Nanobody replacements against an ArsR/SmtB family transcription factor

An arginine projecting from a helix of the target met the starting nanobody at both CDR1 and CDR3, offering its aliphatic stem for packing and its charged tip for a salt bridge. The target was an ArsR/SmtB family transcription factor from Alphaproteobacteria. Nothing here was measured; every structure and every effect on binding is a prediction.

Target sequence: MMSPESMDAVFQALASATRREMLDIVRNDPGLSVGAVAQRFDVSRVAVMRHLSVLEEAGLIISDKRGRTRHLYMNAVPIQMIHDRWSSEYSGLWAGRMLDIKHLAEQRRAREGRDDEAETDAQKTGEPS

Starting nanobody: QVQLVETGGGLVQAGGSLRLSCAASGNISGLKIMGWYRQAPGKQRELVAAITRMELDDYADSVQGRFTISRDNAKNAVYLQMNSLTPEDTAVYFCNADKYISRFFISTDGYWGQGTQVTVSS

Computed backbone of the complex, before any changes:
């Protein structure tokens, strides 16, 4: 489980359009140098370094030095951990609601097919869980 | 406040090496990026190398492969190993430390040392 401080760092890092674009660039072209990233933003290398430090402390960027050059890679694990906290449970809730909607539709068709369904279907309760 | 103290400058022959050191003291919490800049007479101060707290380093093209920046977070110190020096490396070298506020960008000059002279003779 991610600590509250680590989770806050991820949200703060992602709260910048520039940093989100920087993540996209590194994800789409893994192994870029700081200089290569700076060229794509037309900003100084120090400006890129400031953004990278925020992303790095959030765990969203990692780097590996090979020879003389440091190469940048995106790490999506913190984003997956945030997703797992709220969205997996949400997906299960929607699956249950779809089953409830199906049962109601089937009940209404059965009543309309019996030819004694002249009035509207006034007893519309979903199946309890 | 933050105080930065540089040591290690001096005179060296071309092809030689020097190691610069910079120690930070005072209210040092929140320092994110440390690095080295240099200024030759009549020129603008330029970035030489920078390093994050997690040791992501980067270099000016002119020094790539010859200089190595490193950082000791326990001592709040940053170092610059300068190899294969040429007369074009002659300058005053300044230590810099910077705080970055992650929620929004606030323009500050950061903290600067007084500088140490590096002179590379032919």
């Amino acid at each position: 489980m991610m600590s509250p401080e680590s989770m806050d760092a991820v949200f703060q890092a992602l709260a910048s359009a520039t940093r989100r674009e920087m993540l996209d660039i590194v994800r789409n072209d893994p192994g870029l140098s700081v200089g290569a990233v700076a060229q794509r933003f037309d900003v100084s290398r120090v400006a890129v370094m400031r953004h990278l430090s925020v992303l790095e402390e959030a765990g969203l960027i990692i780097s590996d030095k090979r020879g003389r050059t440091r190469h940048l890679y995106m790490n999506a694990v913190p984003i997956q951990m945030i997703h797992d906290r709220w969205s997996s449970e949400y997906s299960g809730l929607w699956a249950g609601r779809m089953l409830d909607i199906k049962h109601l539709a089937e009940q209404r068709r059965a009543r309309e097919g019996r030819d004694d369904e002249a009035e509207t279907d006034a007893q519309k309760t979903g199946e309890p869980s | 406040q933050v105080q930065l103290v540089e040591t290690g400058g001096g005179l060296v022959q071309a092809g030689g090496s020097l190691r610069l050191s910079c120690a930070a003291s005072g209210n040092i919490s929140g320092l994110k990026i440390m690095g080295w800049y240099r200024q030759a007479p009549g020129k603008q101060r330029e970035l030489v190398a920078a390093i994050t707290r997690m040791e992501l380093d980067d270099y000016a093209d002119s020094v790539q492969g010859r200089f190595t920046i490193s950082r000791d977070n326990a001592k709040n110190a940053v170092y610059l190993q300068m190899n294969s020096l040429t007369p074009e490396d002659t300058a005053v070298y300044f230590c810099n430390a910077d705080k970055y506020i992650s929620r929004f960008f606030i323009s500050t000059d950061g903290y600067w040392g007084q500088g140490t002279q590096v002179t590379v003779s032919s």

Numbering runs sequentially along each chain, without an antibody numbering scheme. That arginine, target R50, lay against binder I33, Y100 and F105 and paired with binder D98. Nearby, CDR2 reached from the same helix across to target K65, R70 and L72. Each candidate was made from, and compared with, the best design so far, the template.

With G110N in CDR3, predicted binding improved. The glycine had no steady contact, and the asparagine only grazed target R50. So light a touch hardly explains the gain, though replacing a flexible glycine may have steadied the loop. This candidate became the template.

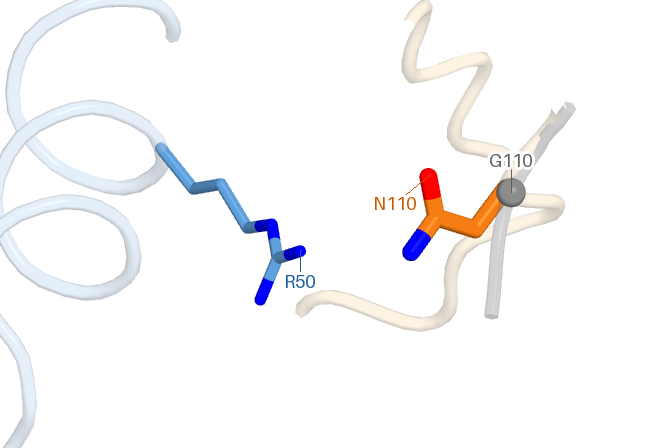
Binder G110N near target R50, with the old side chain gray, the new one orange and target residues blue. In every panel, a dashed line is a polar contact in that particular model; some don't hold up in repeat predictions, and the text doesn't count them.

The M54F candidate, in CDR2, was expected to bind more weakly than the template. Both side chains lay against target E56 and E57, but binder L56 lost its packing on target S63. The rigid ring may have nudged the loop, and methionine stayed.

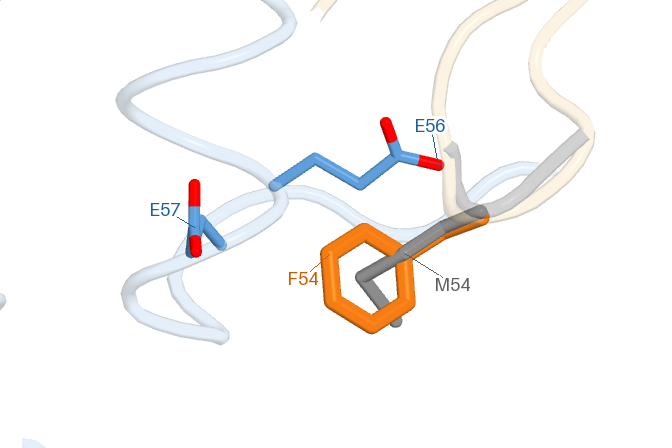
Binder M54F beside target E56 and E57.

With Y59N in CDR2, the binder plausibly bound about as well as before in the model. Position 59 made a backbone hydrogen bond to target R45, which survived the replacement, so the ring apparently contributed little. The template was unchanged.

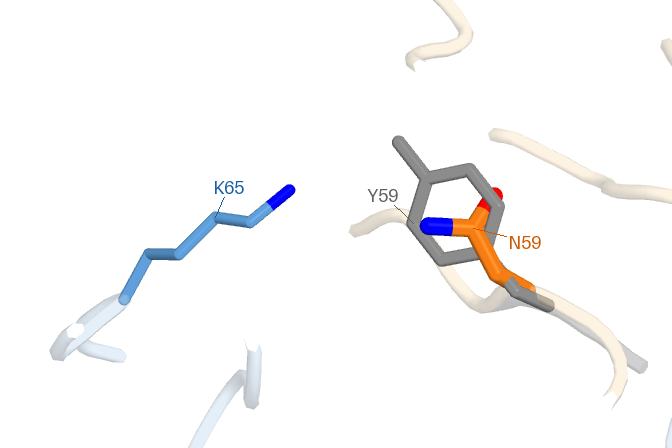
Binder Y59N, shown with target K65.

Carrying M54L, the nanobody was predicted to be much the same binder as the template. Leucine kept the packing on target E56 and E57, probably because it resembles methionine in size and greasiness. It was not carried forward.

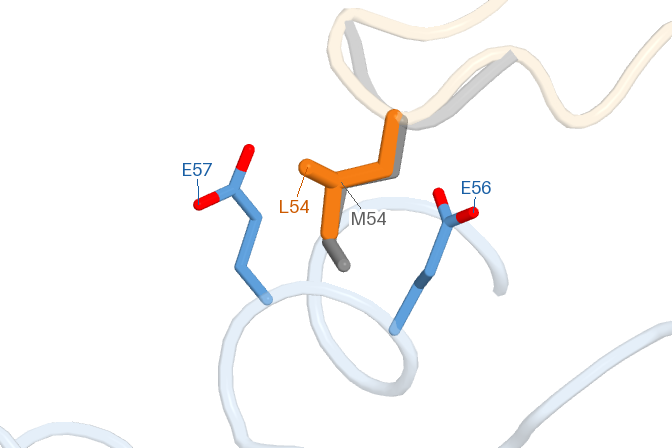
Binder M54L beside target E56 and E57.

All told, the F104P candidate, in CDR3, bound about the same in the prediction. The phenylalanine had only brushed target A15 and R19, and proline made no steady contact, so there seemed little to lose at this edge. The template stood.

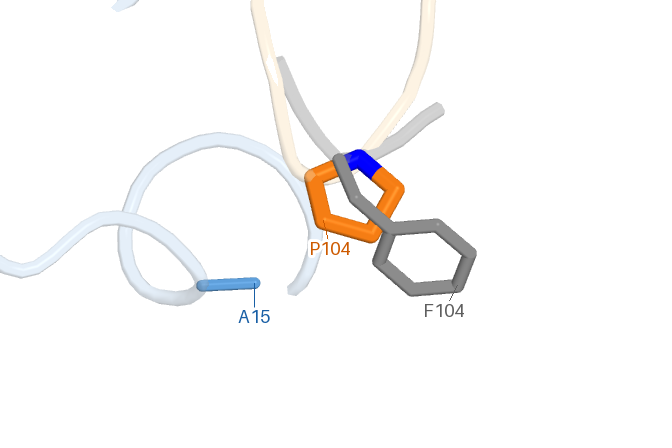
Binder F104P near target A15.

When the binder took on M54N, the predicted result was a loss of binding. Asparagine still packed on target E56 but no longer on E57, while binder L56 lost target S63 and binder Y100 lost target V54. A short polar side chain presumably covered the glutamate stems poorly, and it was dropped.

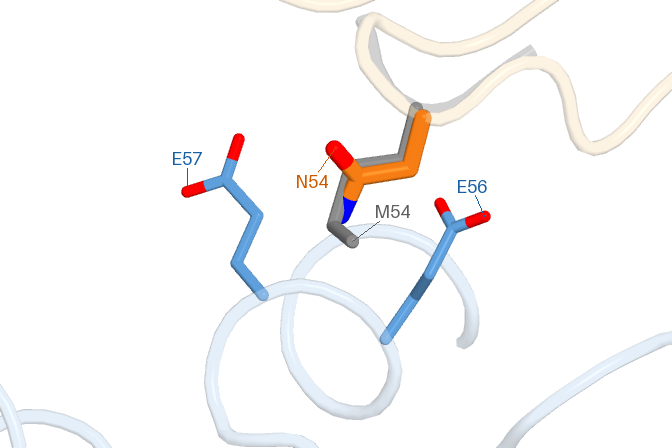
Binder M54N beside target E56 and E57.

With Y100F in CDR3, modelled binding strengthened. In the template, the tyrosine packed on target R50 and V54 and hydrogen-bonded to target S53 and the R50 backbone. Phenylalanine kept the packing and gave up the hydrogen bonds, suggesting that they had not repaid the cost of taking a hydroxyl out of water. This became the template, with N110 retained.

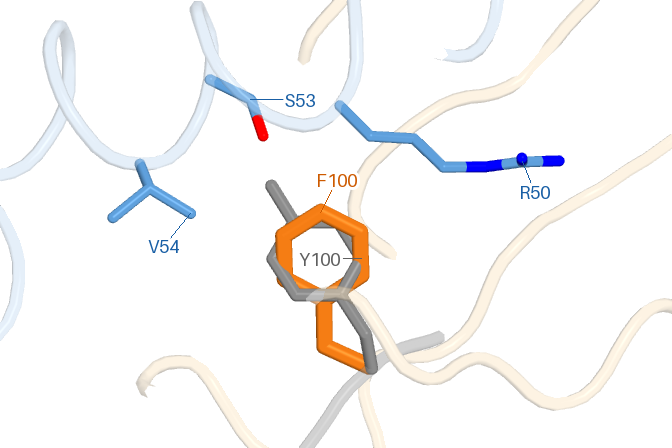
Binder Y100F among target R50, S53 and V54.

The I51L candidate, in CDR2, was expected to bind less well. Either residue only skimmed target M49, but binder I106 in CDR3 lost its packing on target H51. The effect was probably indirect, through the nanobody's own packing, and isoleucine stayed.

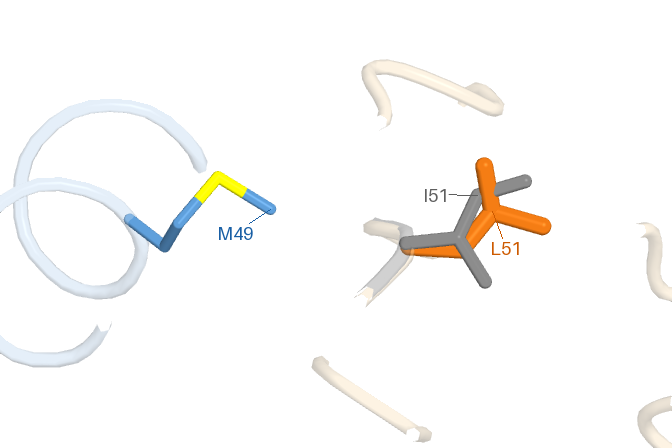
Binder I51L near target M49.

With T108P in CDR3, predicted affinity was about level with the template's. Proline packed on target R50, which threonine had just touched, while binder K32 lost its packing on target E57. The two changes may have cancelled, and the candidate was set aside.

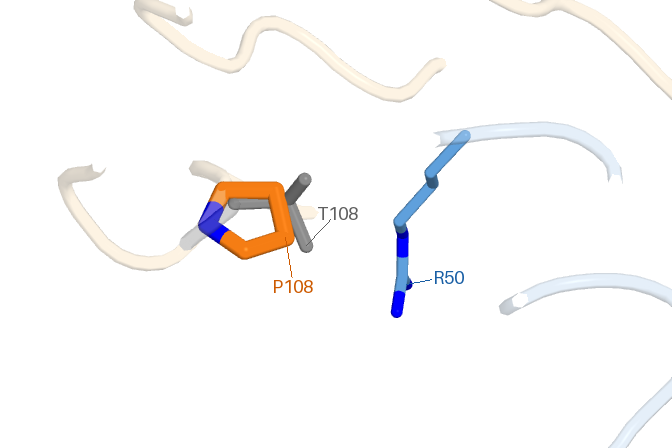
Binder T108P near target R50.

Carrying D57E in CDR2, the nanobody was predicted to be a weaker binder. The glutamate kept the salt bridges to target K65 and R70 and added packing on R70. Elsewhere, binder L56 traded target S63 for V34, binder G65 made a backbone hydrogen bond to target R68, and binder F100 met target S53. Despite these additions, the longer side chain may have shifted CDR2 into a poorer fit. Aspartate stayed.

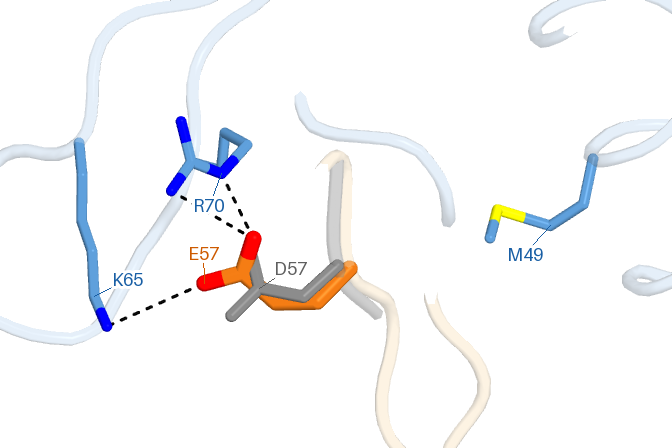
Binder D57E with target M49, K65 and R70.

All told, the D57K candidate was predicted to bind far more weakly, and it could not be placed reliably on the target. A positive charge where aspartate had paired with target K65 and R70 would be expected to repel both. It was discarded.

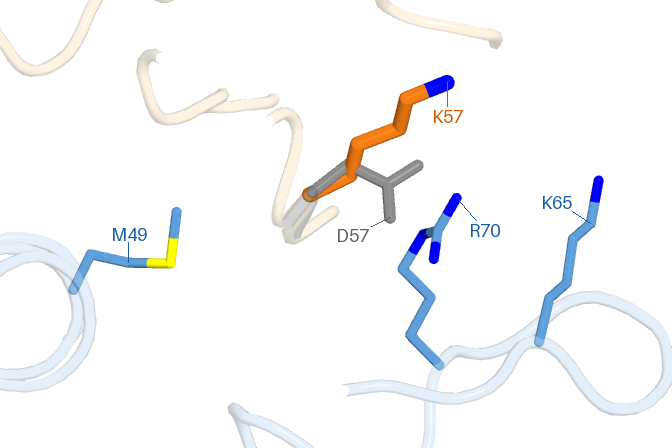
Binder D57K with target M49, K65 and R70.

When the binder took on M54I, the result was a large loss of predicted binding. Isoleucine packed on target E56 but not E57, and binder A50 gained packing on target M49. These shifts do not explain the size of the loss. Since leucine was tolerated, branching next to the backbone may have strained the loop. Methionine again stayed.

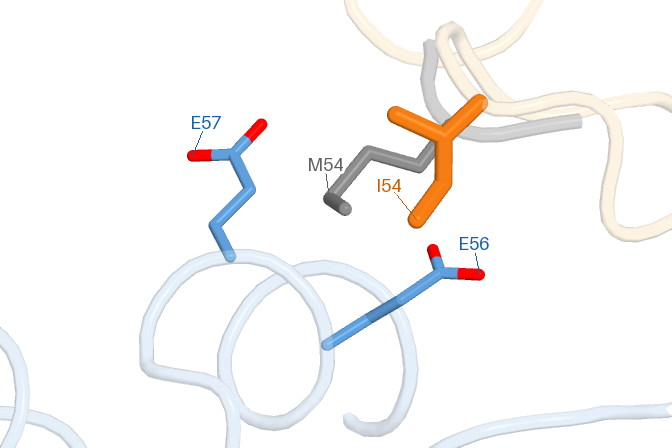
Binder M54I beside target E56 and E57.

With K32R, I33Y, D58Y and N110A together, predicted binding fell sharply, and no trustworthy complex emerged. In the template, binder K32 paired with target E57, binder I33 packed on target M49 and R50, and binder N110 grazed R50. Binder D58 paired with target R45 and lay against V34 and M49. Losing that acid and crowding M49 with tyrosines are plausible causes, but no single replacement can be blamed. None was kept.

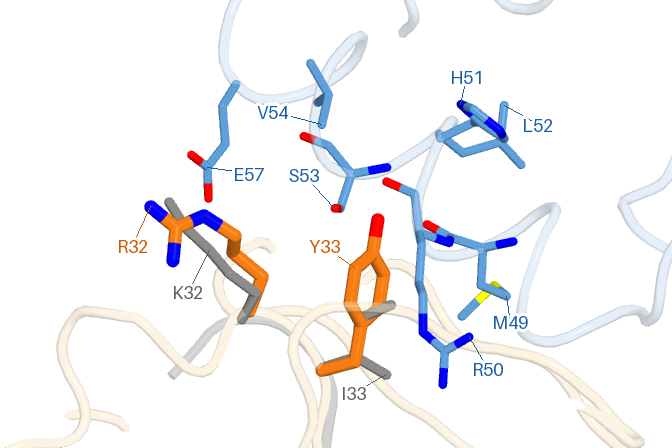
Binder K32R and I33Y, laid onto the template's pose, beside target M49 through V54 and E57.

The L56I candidate, in CDR2, was expected to bind more weakly. Leucine sat among target M49, E56, S63, R70 and L72; isoleucine kept all but M49, and binder I106 lost target H51. This hollow seemed to prefer leucine's branching farther from the backbone, and leucine stayed.

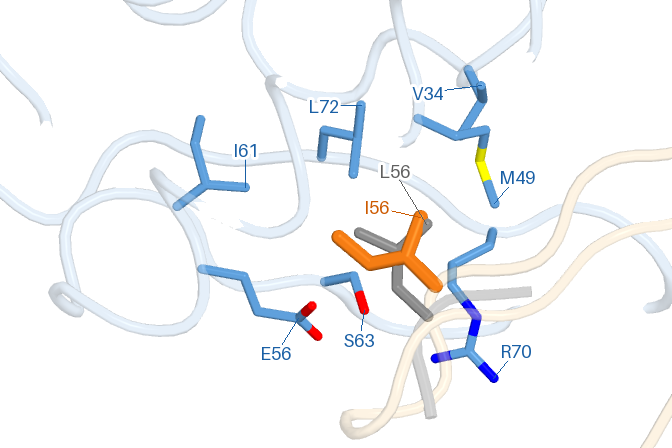
Binder L56I among target V34, M49, E56, I61, S63, R70 and L72.

With R53S, E55G, F104Y and T108P in place, the binder plausibly bound better in the model. Binder position 53 went from a salt bridge with target E57 to a faint touch, while binder G55 made a backbone hydrogen bond to target R70, which the glutamate had only brushed. Binder F104 had by then packed on target A15 and made a backbone hydrogen bond to R19, and T108 had grazed target R50; neither Y104 nor P108 held a steady contact. Glycine may have let CDR2 settle against R70, but the gain belongs to the set, and T108P alone had been neutral. All four entered the template.

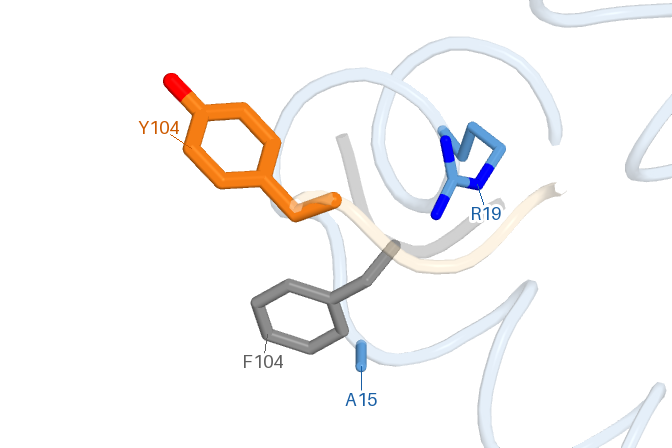
Binder F104Y near target A15 and R19.

Carrying I51Y, L56I, D57Q and F100D, the nanobody was predicted to be a far weaker binder, with no dependable placement. These replacements added bulk at a position skimming target M49, reshaped the residue in the hollow, removed the charge facing target K65 and R70, and took the ring off target R50. L56I had been unfavorable alone, but the shares here cannot be separated. The template stood.

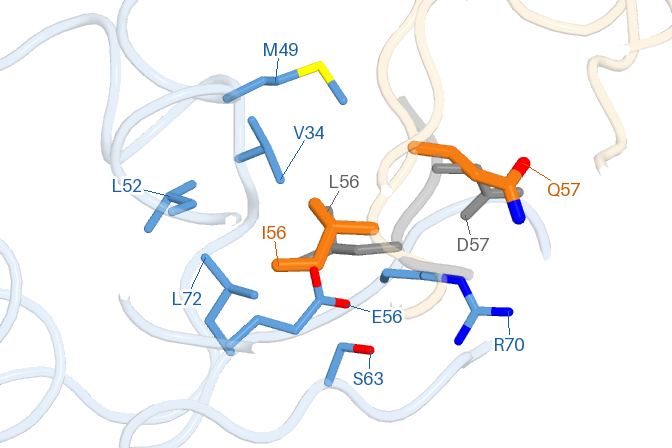
Binder L56I and D57Q with target V34, M49, L52, E56, S63, R70 and L72.

The best design overall carried R53S, E55G, Y100F, F104Y, T108P and G110N. It was predicted to bind far better than the start, with a confidently modelled interface.

Final nanobody: QVQLVETGGGLVQAGGSLRLSCAASGNISGLKIMGWYRQAPGKQRELVAAITSMGLDDYADSVQGRFTISRDNAKNAVYLQMNSLTPEDTAVYFCNADKFISRYFISPDNYWGQGTQVTVSS

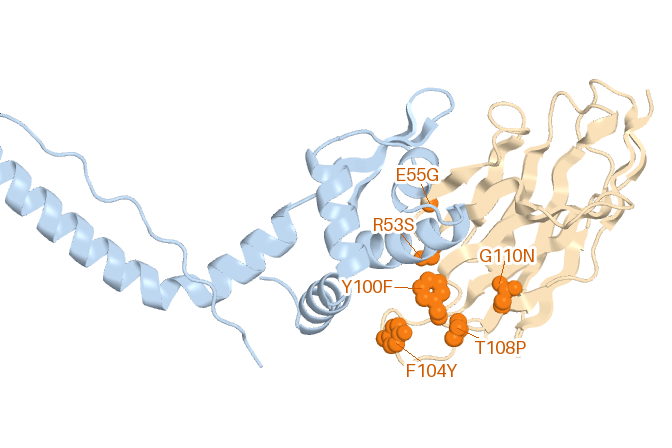
The final complex, with the target pale blue, the binder pale orange and side chains that differ from the start as orange spheres.

For this target, the predictions favored a closely fitted CDR2: leucine at binder 56 in the hollow by target M49 and L72, aspartate at 57 facing target K65 and R70, and methionine or leucine at 54 over target E56 and E57. At binder 100 they preferred phenylalanine to tyrosine against target R50. Binder D58 and D61 paired with target R45, binder D98 with target R50, and binder K32 with target E57, while binder I33 covered target M49 and R50, though none was varied alone. Binder positions 59, 104 and 108 tolerated the single replacements tried. The predictions argued against a positive charge or longer acid at binder 57, isoleucine at 54 or 56, phenylalanine or asparagine at 54, and leucine at 51.